Minibinder variants against the bacterial O-methyltransferase MdmC

Target sequence: MGEMNTWSEVDGYFNSRLLPADPVLDTVLDANAGAGLPAIDVAPNQGKLLYLLAKMKGAANILEIGTLGGYSTIWLARALPEAGRLVSLEYEHKHVVVALDNLRLAGLADKTEIIEGPALESLAALEARGAAPFDFIFIDADKPNNPHYLKWALKLACPGAVIVADNVVRGGEVVQADSKDDRVQGIRQFIDLLAAEPRVEATALQTVGSKGYDGFVLGVISG

Starting binder: RHLTRAEREELYRFWRENGIDDDDFRLLYAILQDPSGQHDLPNVSPELQRQVREKYDELRRRR

This is the structural model for those sequences.
């Protein structure tokens, strides 16, 4: 019961020292709330982590599956070099409209593209137009489809591409083989595919913080 | 109307403190804003859905 208060206080302590005030991102979160989007954006320190991973990779062609209001999209796009590009896939029209406005506010419209529609259709279209290869792939959408998103990531990635998949812990339910939750089963299948895939070296980390108990997969696609 | 950022975060904390998955929160939050839509929430008890609605209505009344 008091654990989330402690997690939030510790996040607050670190964020106050390590994350400078960011009026653009504050405005983005206000815009997301004003448009009625749910409060499921990554936490600010999690957004910074995505940024740092992309910078460490030197990512220049980023694919994001799941945009919401564009909060993580902005963190990732800020890591791009001058000629870098980011493509983000979003199903919901309302989310696309909000995210486009937010990317424009952040000065990132020229580096980013949001493709509206079912992600599996958009991924096929990206392949067909020669948008690959991607050197950083962030999977943060509907969990039952994560096995399909992994297959697409392997197909669209360059050697050395970084892959990150969010929300893999499911409150601990991920370890229950008999779970009736399709999202849990999607994550379990995704993990099984990762374990069997010779092209990916991966691990998973559990996290706690202001957004509660969660965790993510981090991997590198070798070829 | 829509909740402010602070009110949205307060509702989210209430939701998470009750151990509810973010994906379920996303769906329920959409229902709270537009009750004419229908979603299947098999992982959220009717009692908890009611508690979340009561919290949502409380937050909206503060203005």
């Amino acid at each position: 019961m008091g654990e989330m208060n402690t997690w939030s206080e510790v996040d607050g302590y670190f964020n106050s020292r390590l994350l400078p005030a960011d009026p653009v991102l504050d405005t983005v979160l206000d815009a997301n709330a004003g448009a009625g989007l749910p409060a499921i954006d990554v936490a600010p320190n999690q957004g910074k982590l995505l940024y740092l991973l992309a910078k460490m990779k030197g990512a220049a062609n980023i694919l994001e599956i799941g945009t919401l209001g564009g909060y993580s999209t902005i963190w990732l796009a800020r890591a791009l070099p001058e000629a870098g590009r980011l493509v983000s896939l979003e199903y919901e029209h309302k989310h696309v409209v909000v995210a486009l406005d937010n990317l424009r506010l952040a000065g990132l419209a020229d580096k980013t593209e949001i493709i509206e529609g079912p992600a599996l259709e958009s991924l096929a279209a990206l392949e067909a137009r020669g948008a690959a290869p991607f050197d950083f792939i962030f999977i943060d959408a509907d969990k039952p489809n994560n096995p399909h998103y992994l297959k697409w990531a392997l197909k669209l990635a360059c050697p050395g591409a970084v892959i990150v998949a969010d929300n893999v812990v499911r409150g601990g339910e991920v370890v229950q083989a008999d779970s009736k939750d399709d999202r849990v089963q999607g994550i379990r299948q995704f993990i099984d595919l990762l374990a069997a895939e010779p092209r990916v070296e991966a691990t998973a980390l559990q996290t706690v913080g202001s957004k509660g108990y969660d965790g993510f997969v981090l991997g590198v696609i070798s070829g | 109307r829509h909740l402010t950022r602070a009110e949205r975060e307060e509702l989210y904390r209430f939701w998470r403190e009750n151990g509810i998955d973010d994906d379920d929160f996303r769906l329920l939050y959409a229902i709270l804003q537009d009750p004419s839509g229908q979603h299947d929430l098999p992982n959220v008890s009717p009692e908890l859905q009611r508690q979340v609605r009561e919290k949502y209505d409380e937050l909206r009344r503060r203005r």

All structures and outcomes described here were predicted by computation, and none was measured experimentally.

1. The starting binder served as the first template, meaning the best design so far, on which each substitution was made. Because it could not be placed reliably on the target, p.Thr4Ile changed a loop residue with no assignable contacts. The modelled interface was plausibly as stable as before, and the template was kept. Ile4 only grazed target Ala33, probably burying too little surface to matter.

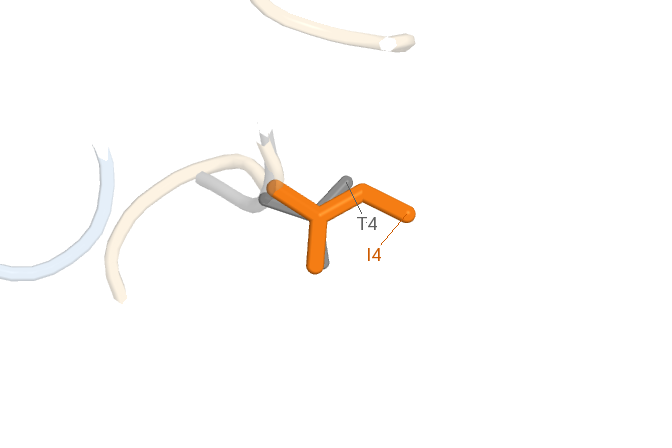
Close-up of p.Thr4Ile, with the old side chain gray and the new one orange; target residues, blue in close-ups, are here too distant to be drawn. In every panel, a dashed line is a polar contact in that particular model; only those that persist from model to model count as bonds in the text.

2. The substitution p.Arg26Ala shortened a side chain in the binder's second helix, again with no dependable contacts beforehand. For this binder, it was predicted to help binding, and the design became the template. Ala26 rested against target Pro38. A methyl group probably suited the nonpolar proline ring better than a long, charged side chain did.

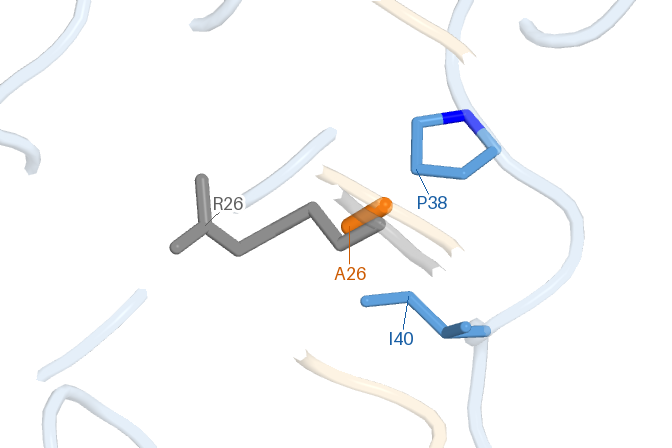
Close-up of p.Arg26Ala with target Pro38 and Ile40.

3. In the binder's N-terminal loop, p.Leu3Ile replaced a leucine that just brushed target Ala33. Predicted target engagement was reduced, so Leu3 stayed. The variant had no reliable placement. So slight a contact did not explain the loss, although branching nearer the backbone may have disturbed the loop.

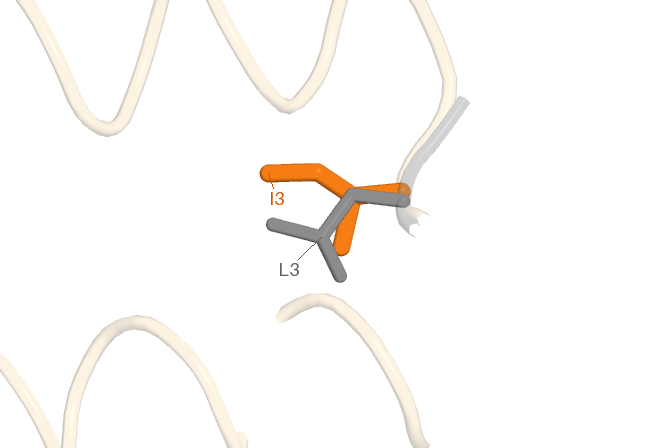
Close-up of p.Leu3Ile, with no target residue near enough to draw.

4. Binder His2 lay against target Gly34, Ala35 and Gly36 before p.His2Arg. Compared with the template, computed binding was far weaker, and the substitution was dropped. No trustworthy bound arrangement emerged. A long, positively charged side chain may have fitted poorly against these small residues at the end of a target helix.

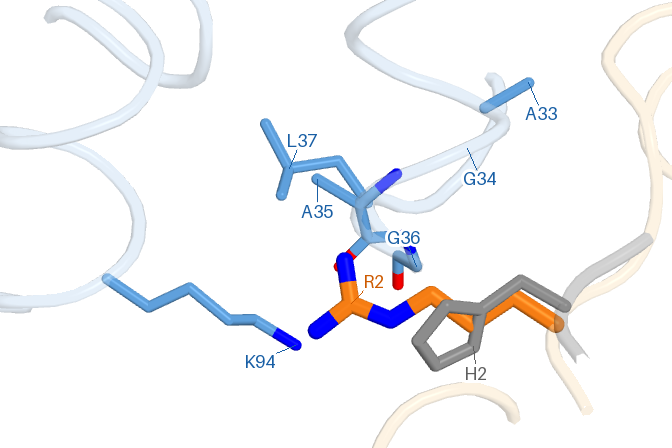
The p.His2Arg variant laid onto the template's pose, with target Ala33 through Leu37 and Lys94.

5. With p.Leu3Arg, a charge replaced the binder leucine that skimmed target Ala33. The prediction was that this greatly weakened binding, and the template was unchanged. The complex could not be modelled with confidence. Since isoleucine had also fared worse, leucine's particular shape perhaps supported the binder's own structure.

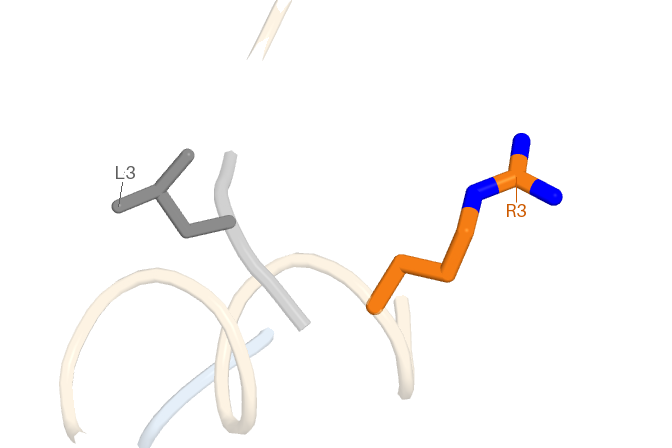
The p.Leu3Arg variant laid onto the template's pose, with no target residue within drawing range.

6. In the binder's first helix, p.Arg8Trp replaced an arginine that contacted target Ala33, Pro38 and Ala39, hydrogen-bonded to the backbone of Leu37 and Pro38, and formed a salt bridge with Asp41. The modelled interface was far less stable, so tryptophan was not adopted. Its contacts could not be assigned reliably. The bulky, rigid indole probably could not be accommodated against this target loop.

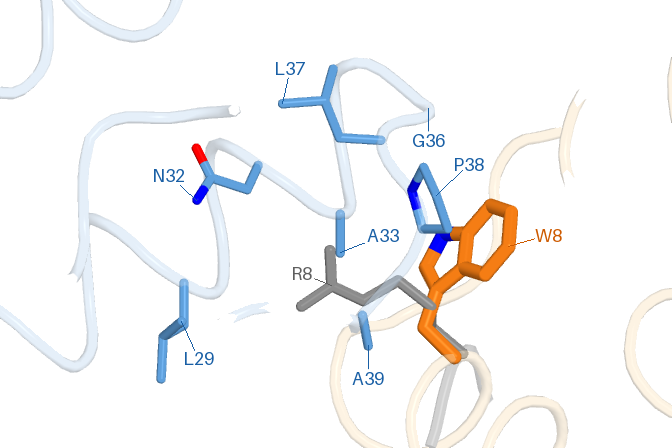
Close-up of p.Arg8Trp with target Leu29, Asn32, Ala33 and Gly36 through Ala39.

7. The substitution p.Ala30Glu altered a second-helix residue that had no persistent target contact. It was predicted to help binding and was carried into the template. Glu30 formed a salt bridge with target Lys94. The longer, acidic side chain apparently reached a complementary charge that alanine could not use.

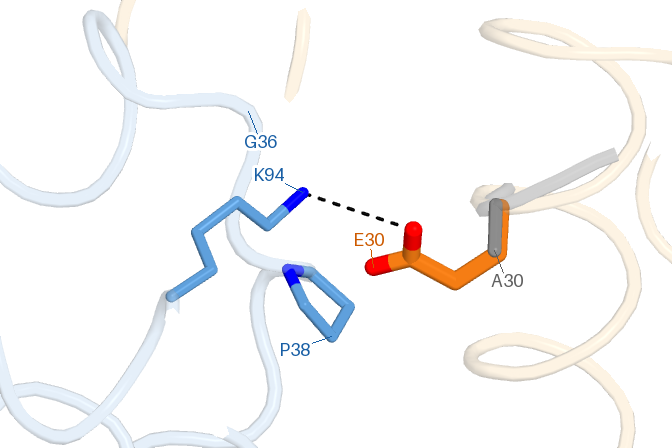
Close-up of p.Ala30Glu with target Gly36, Pro38 and Lys94.

8. Binder Tyr29 covered target Gly36, Leu37 and Pro38 before p.Tyr29Leu. Predicted engagement was sharply reduced, and tyrosine was retained. Leu29 scarcely reached target Leu37 and Pro38. Binder Arg8 gained hydrogen bonds to the target backbone at Asn32 and Ala33 but lost its salt bridge, as did binder Glu30, while binder Tyr12 left target Ala39. The broad aromatic ring probably seated the binder on this loop in a way leucine could not.

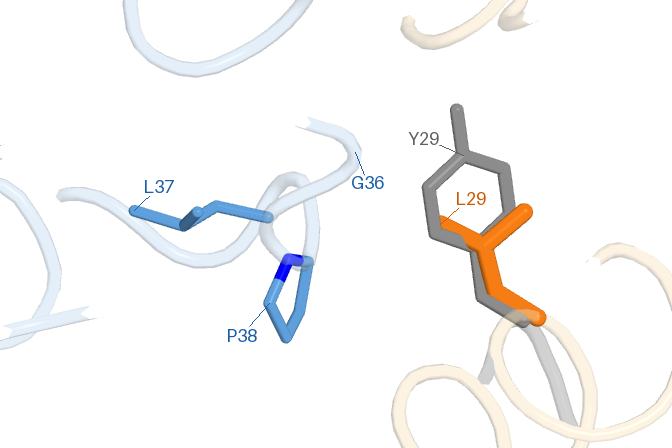
Close-up of p.Tyr29Leu with target Gly36, Leu37 and Pro38.

9. The substitution p.Gln33Asn shortened a second-helix amide that touched target Gly36 and hydrogen-bonded to its backbone. Computed binding was about equivalent to that of the template, which stayed in place. Asn33 kept the hydrogen bond without the packing, and binder Glu30 lost its salt bridge to target Lys94. Either amide seemed able to satisfy the target backbone.

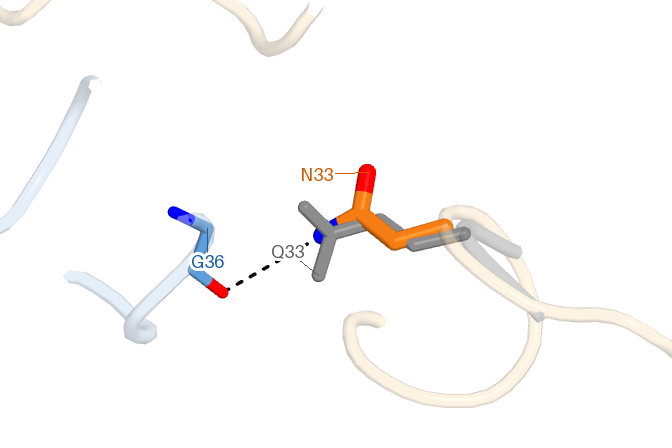
Close-up of p.Gln33Asn with target Gly36.

10. In the current template, binder Arg8 contacted target Ala33, Pro38 and Ala39, bonded to the Leu37 backbone and paired with Asp41. The substitution p.Arg8Lys was predicted to weaken binding and was set aside. Lys8 kept the packing and hydrogen bond but not the salt bridge, and binder Arg16 lost its hydrogen bond to the target Tyr213 backbone. Whether either loss was the cause was unclear, but a long, positive side chain was apparently not sufficient here.

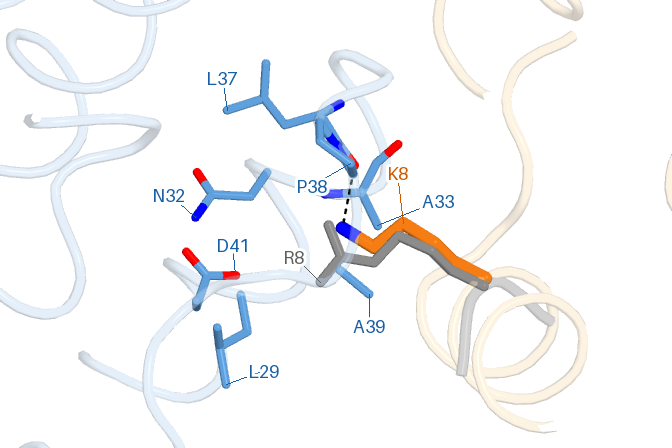
Close-up of p.Arg8Lys with target residues including Ala33, Leu37, Pro38, Ala39 and Asp41.

11. The same exchange further along the first helix, p.Arg13Lys, affected a residue without a lasting target contact. The modelled interface was plausibly as stable as before, and Arg13 remained. Lys13 lightly touched target Asn5, while binder Arg16 gained packing against target Lys211 and lost its bond to the Tyr213 backbone. These small shifts may have offset one another.

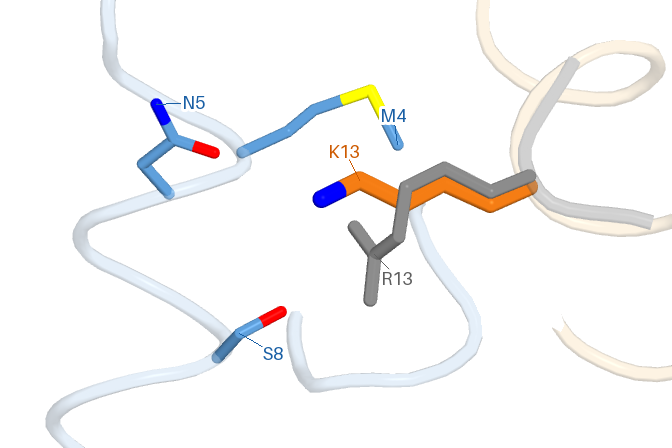
Close-up of p.Arg13Lys with target Met4, Asn5 and Ser8.

12. With p.His2Glu, an acid replaced the binder histidine lying on target Gly34, Ala35 and Gly36. It was predicted to hinder binding and was not kept. Glu2 made only glancing contact with target Ala33, Gly34 and Gly36, although binder Arg16 gained contact with target Gly212. Taken with the arginine variant, this suggested that flexible side chains of either charge suited the spot poorly.

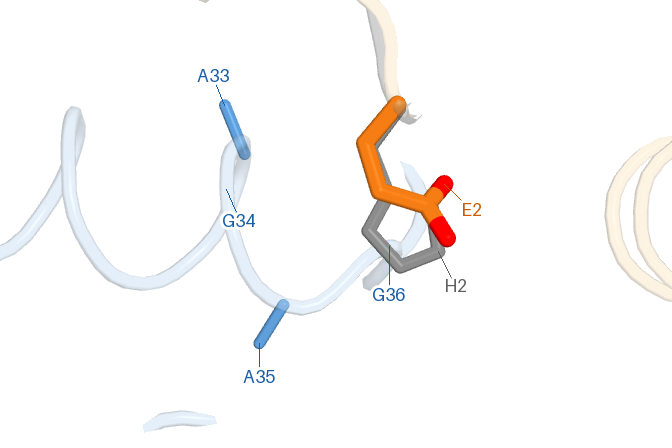
Close-up of p.His2Glu with target Ala33, Gly34, Ala35 and Gly36.

13. In the loop between the binder's first two helices, p.Asp21Gln replaced an aspartate that formed salt bridges with target Arg170 and Arg183 and lay against the latter. Predicted engagement was greatly reduced, so Asp21 stayed. The binder's placement became uncertain. A neutral amide can form hydrogen bonds but not salt bridges, and the lost attraction to two arginines was the likely cause.

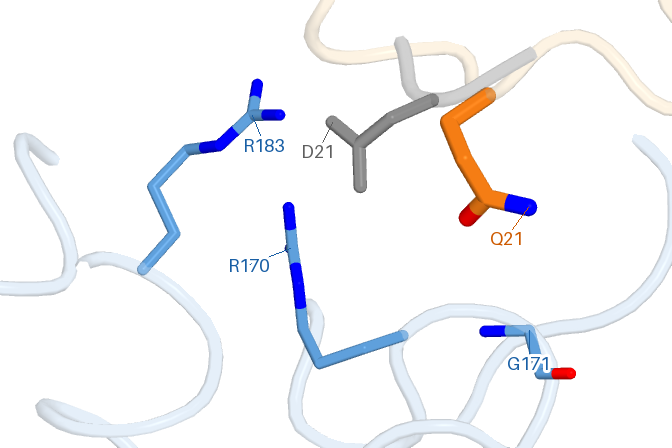
Close-up of p.Asp21Gln with target Arg170, Gly171 and Arg183.

14. Glu9, in the binder's first helix, formed a salt bridge with target Lys211 before p.Glu9Val. Relative to the template, computed binding was far weaker, and glutamate was retained. No dependable complex was obtained. Valine removed the charge and is also a poorer helix former, and either effect could have contributed.

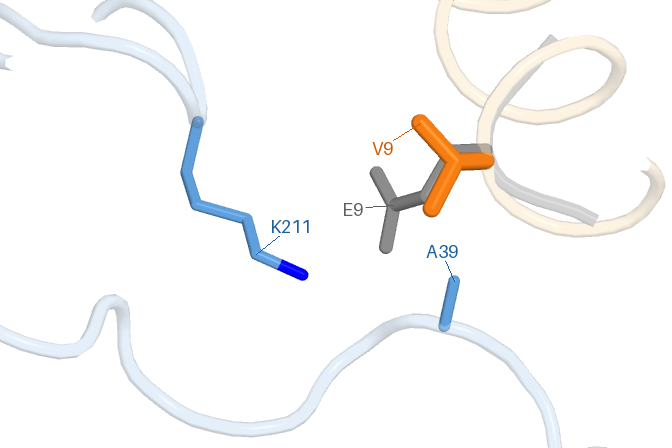
The p.Glu9Val variant laid onto the template's pose, with target Ala39 and Lys211.

15. The substitution p.Arg8Asn put a short amide in place of the binder arginine that engaged target Ala33, Leu37, Pro38, Ala39 and Asp41. The prediction was that it strengthened binding, and this design became the template. Asn8 kept only the bond to the target Leu37 backbone and the packing against Ala39. Binder Arg5 gained contact with target Asp30, and binder Tyr12 and Phe25 with target Ile40, though binder Glu30 lost its salt bridge. Unlike lysine or tryptophan, a compact hydrogen-bonding residue may have let its neighbours settle closer to the target.

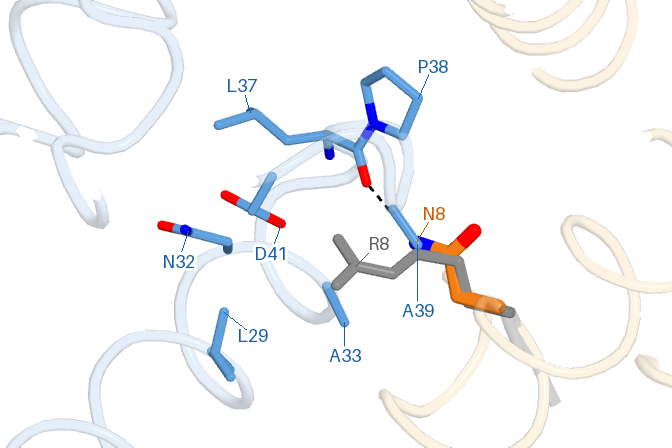
Close-up of p.Arg8Asn with target residues including Ala33, Leu37, Pro38, Ala39 and Asp41.

16. With p.Trp15Ala, the first helix lost a large ring that had no consistent target contact. The modelled interface was plausibly more stable, and the substitution joined the template. Ala15 likewise made no regular contact. Binder Arg13 now touched target Met4 and bonded to its backbone, binder Asp21 came near the like-charged target Asp181, and binder Phe25 left target Ile40. The benefit was presumably indirect, perhaps through a shift of the helix.

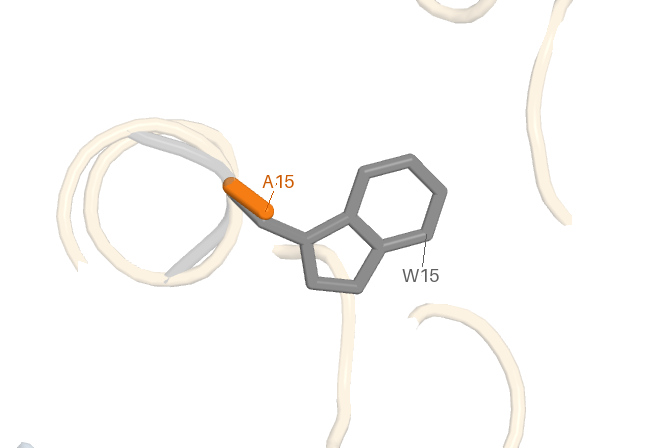
Close-up of p.Trp15Ala, with no target residue near enough to draw.

17. Binder Glu17, late in the first helix, leaned on target Met4 before p.Glu17Pro. The substitution was predicted to be binding-neutral and was not carried forward. Pro17 touched target Met1 and Met4, while binder Arg13 lost its contacts with target Met4 and Asn5. The added nonpolar contact may have balanced those losses.

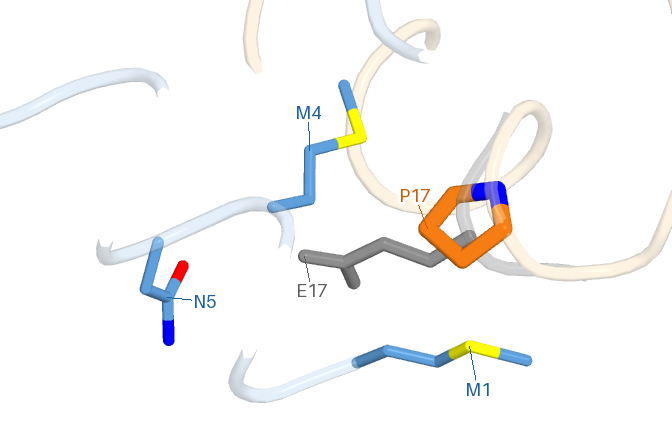
Close-up of p.Glu17Pro with target Met1, Met4 and Asn5.

18. The substitution p.His2Pro replaced the binder histidine that spanned target Gly34, Ala35 and Gly36. Predicted engagement was comparable to that of the template, so His2 remained. Pro2 contacted only target Gly34. A compact ring with little or no charge seemed adequate where arginine and glutamate had not been.

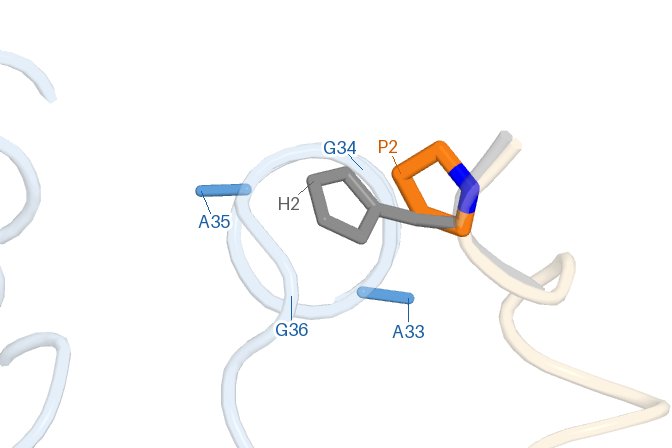
Close-up of p.His2Pro with target Ala33, Gly34, Ala35 and Gly36.

The best design overall was design 16, which combined p.Arg8Asn, p.Trp15Ala, p.Arg26Ala and p.Ala30Glu. It was predicted to bind far better than the starting binder, and its interface was modelled with confidence.

Final binder: RHLTRAENEELYRFARENGIDDDDFALLYEILQDPSGQHDLPNVSPELQRQVREKYDELRRRR

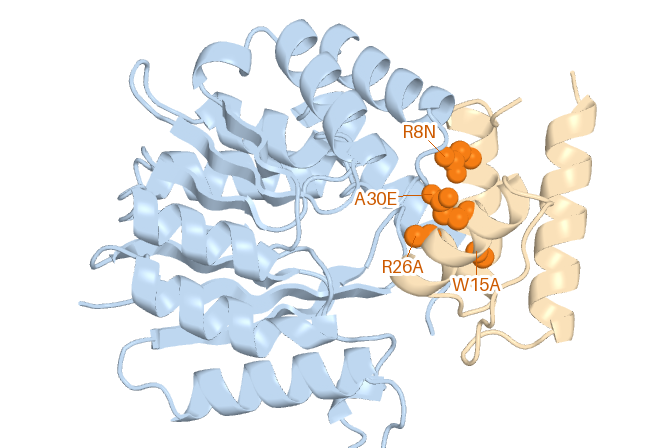
The whole final complex, with the target pale blue, the binder pale orange and the side chains that differ from the start as orange spheres.

The predictions favored a close fit around the target loop from Gly36 to Ile40. On the binder, this meant an aromatic ring at position 29, a small nonpolar residue at 26, and amides that bonded to the target backbone, short at 8 and of either length at 33. Binder Tyr12 and Phe25 also lay on this loop but were never varied.

They also favored complementary charges around that patch, above all binder Asp21 facing target Arg170 and Arg183, with the untested binder Asp23 and Asp24 adding salt bridges there. Binder Glu30 opposite target Lys94 was beneficial, although their pairing came and went. Binder Glu9 was strongly preferred to valine, even though its salt bridge was absent from the final model. Elsewhere in the binder, histidine or proline suited position 2, leucine position 3 and alanine position 15.

The binder changes to avoid, by these predictions, were removing the acid at 9 or 21, trading the ring at 29 for leucine, and placing tryptophan or lysine at 8, arginine at 26, arginine or glutamate at 2, or isoleucine or arginine at 3.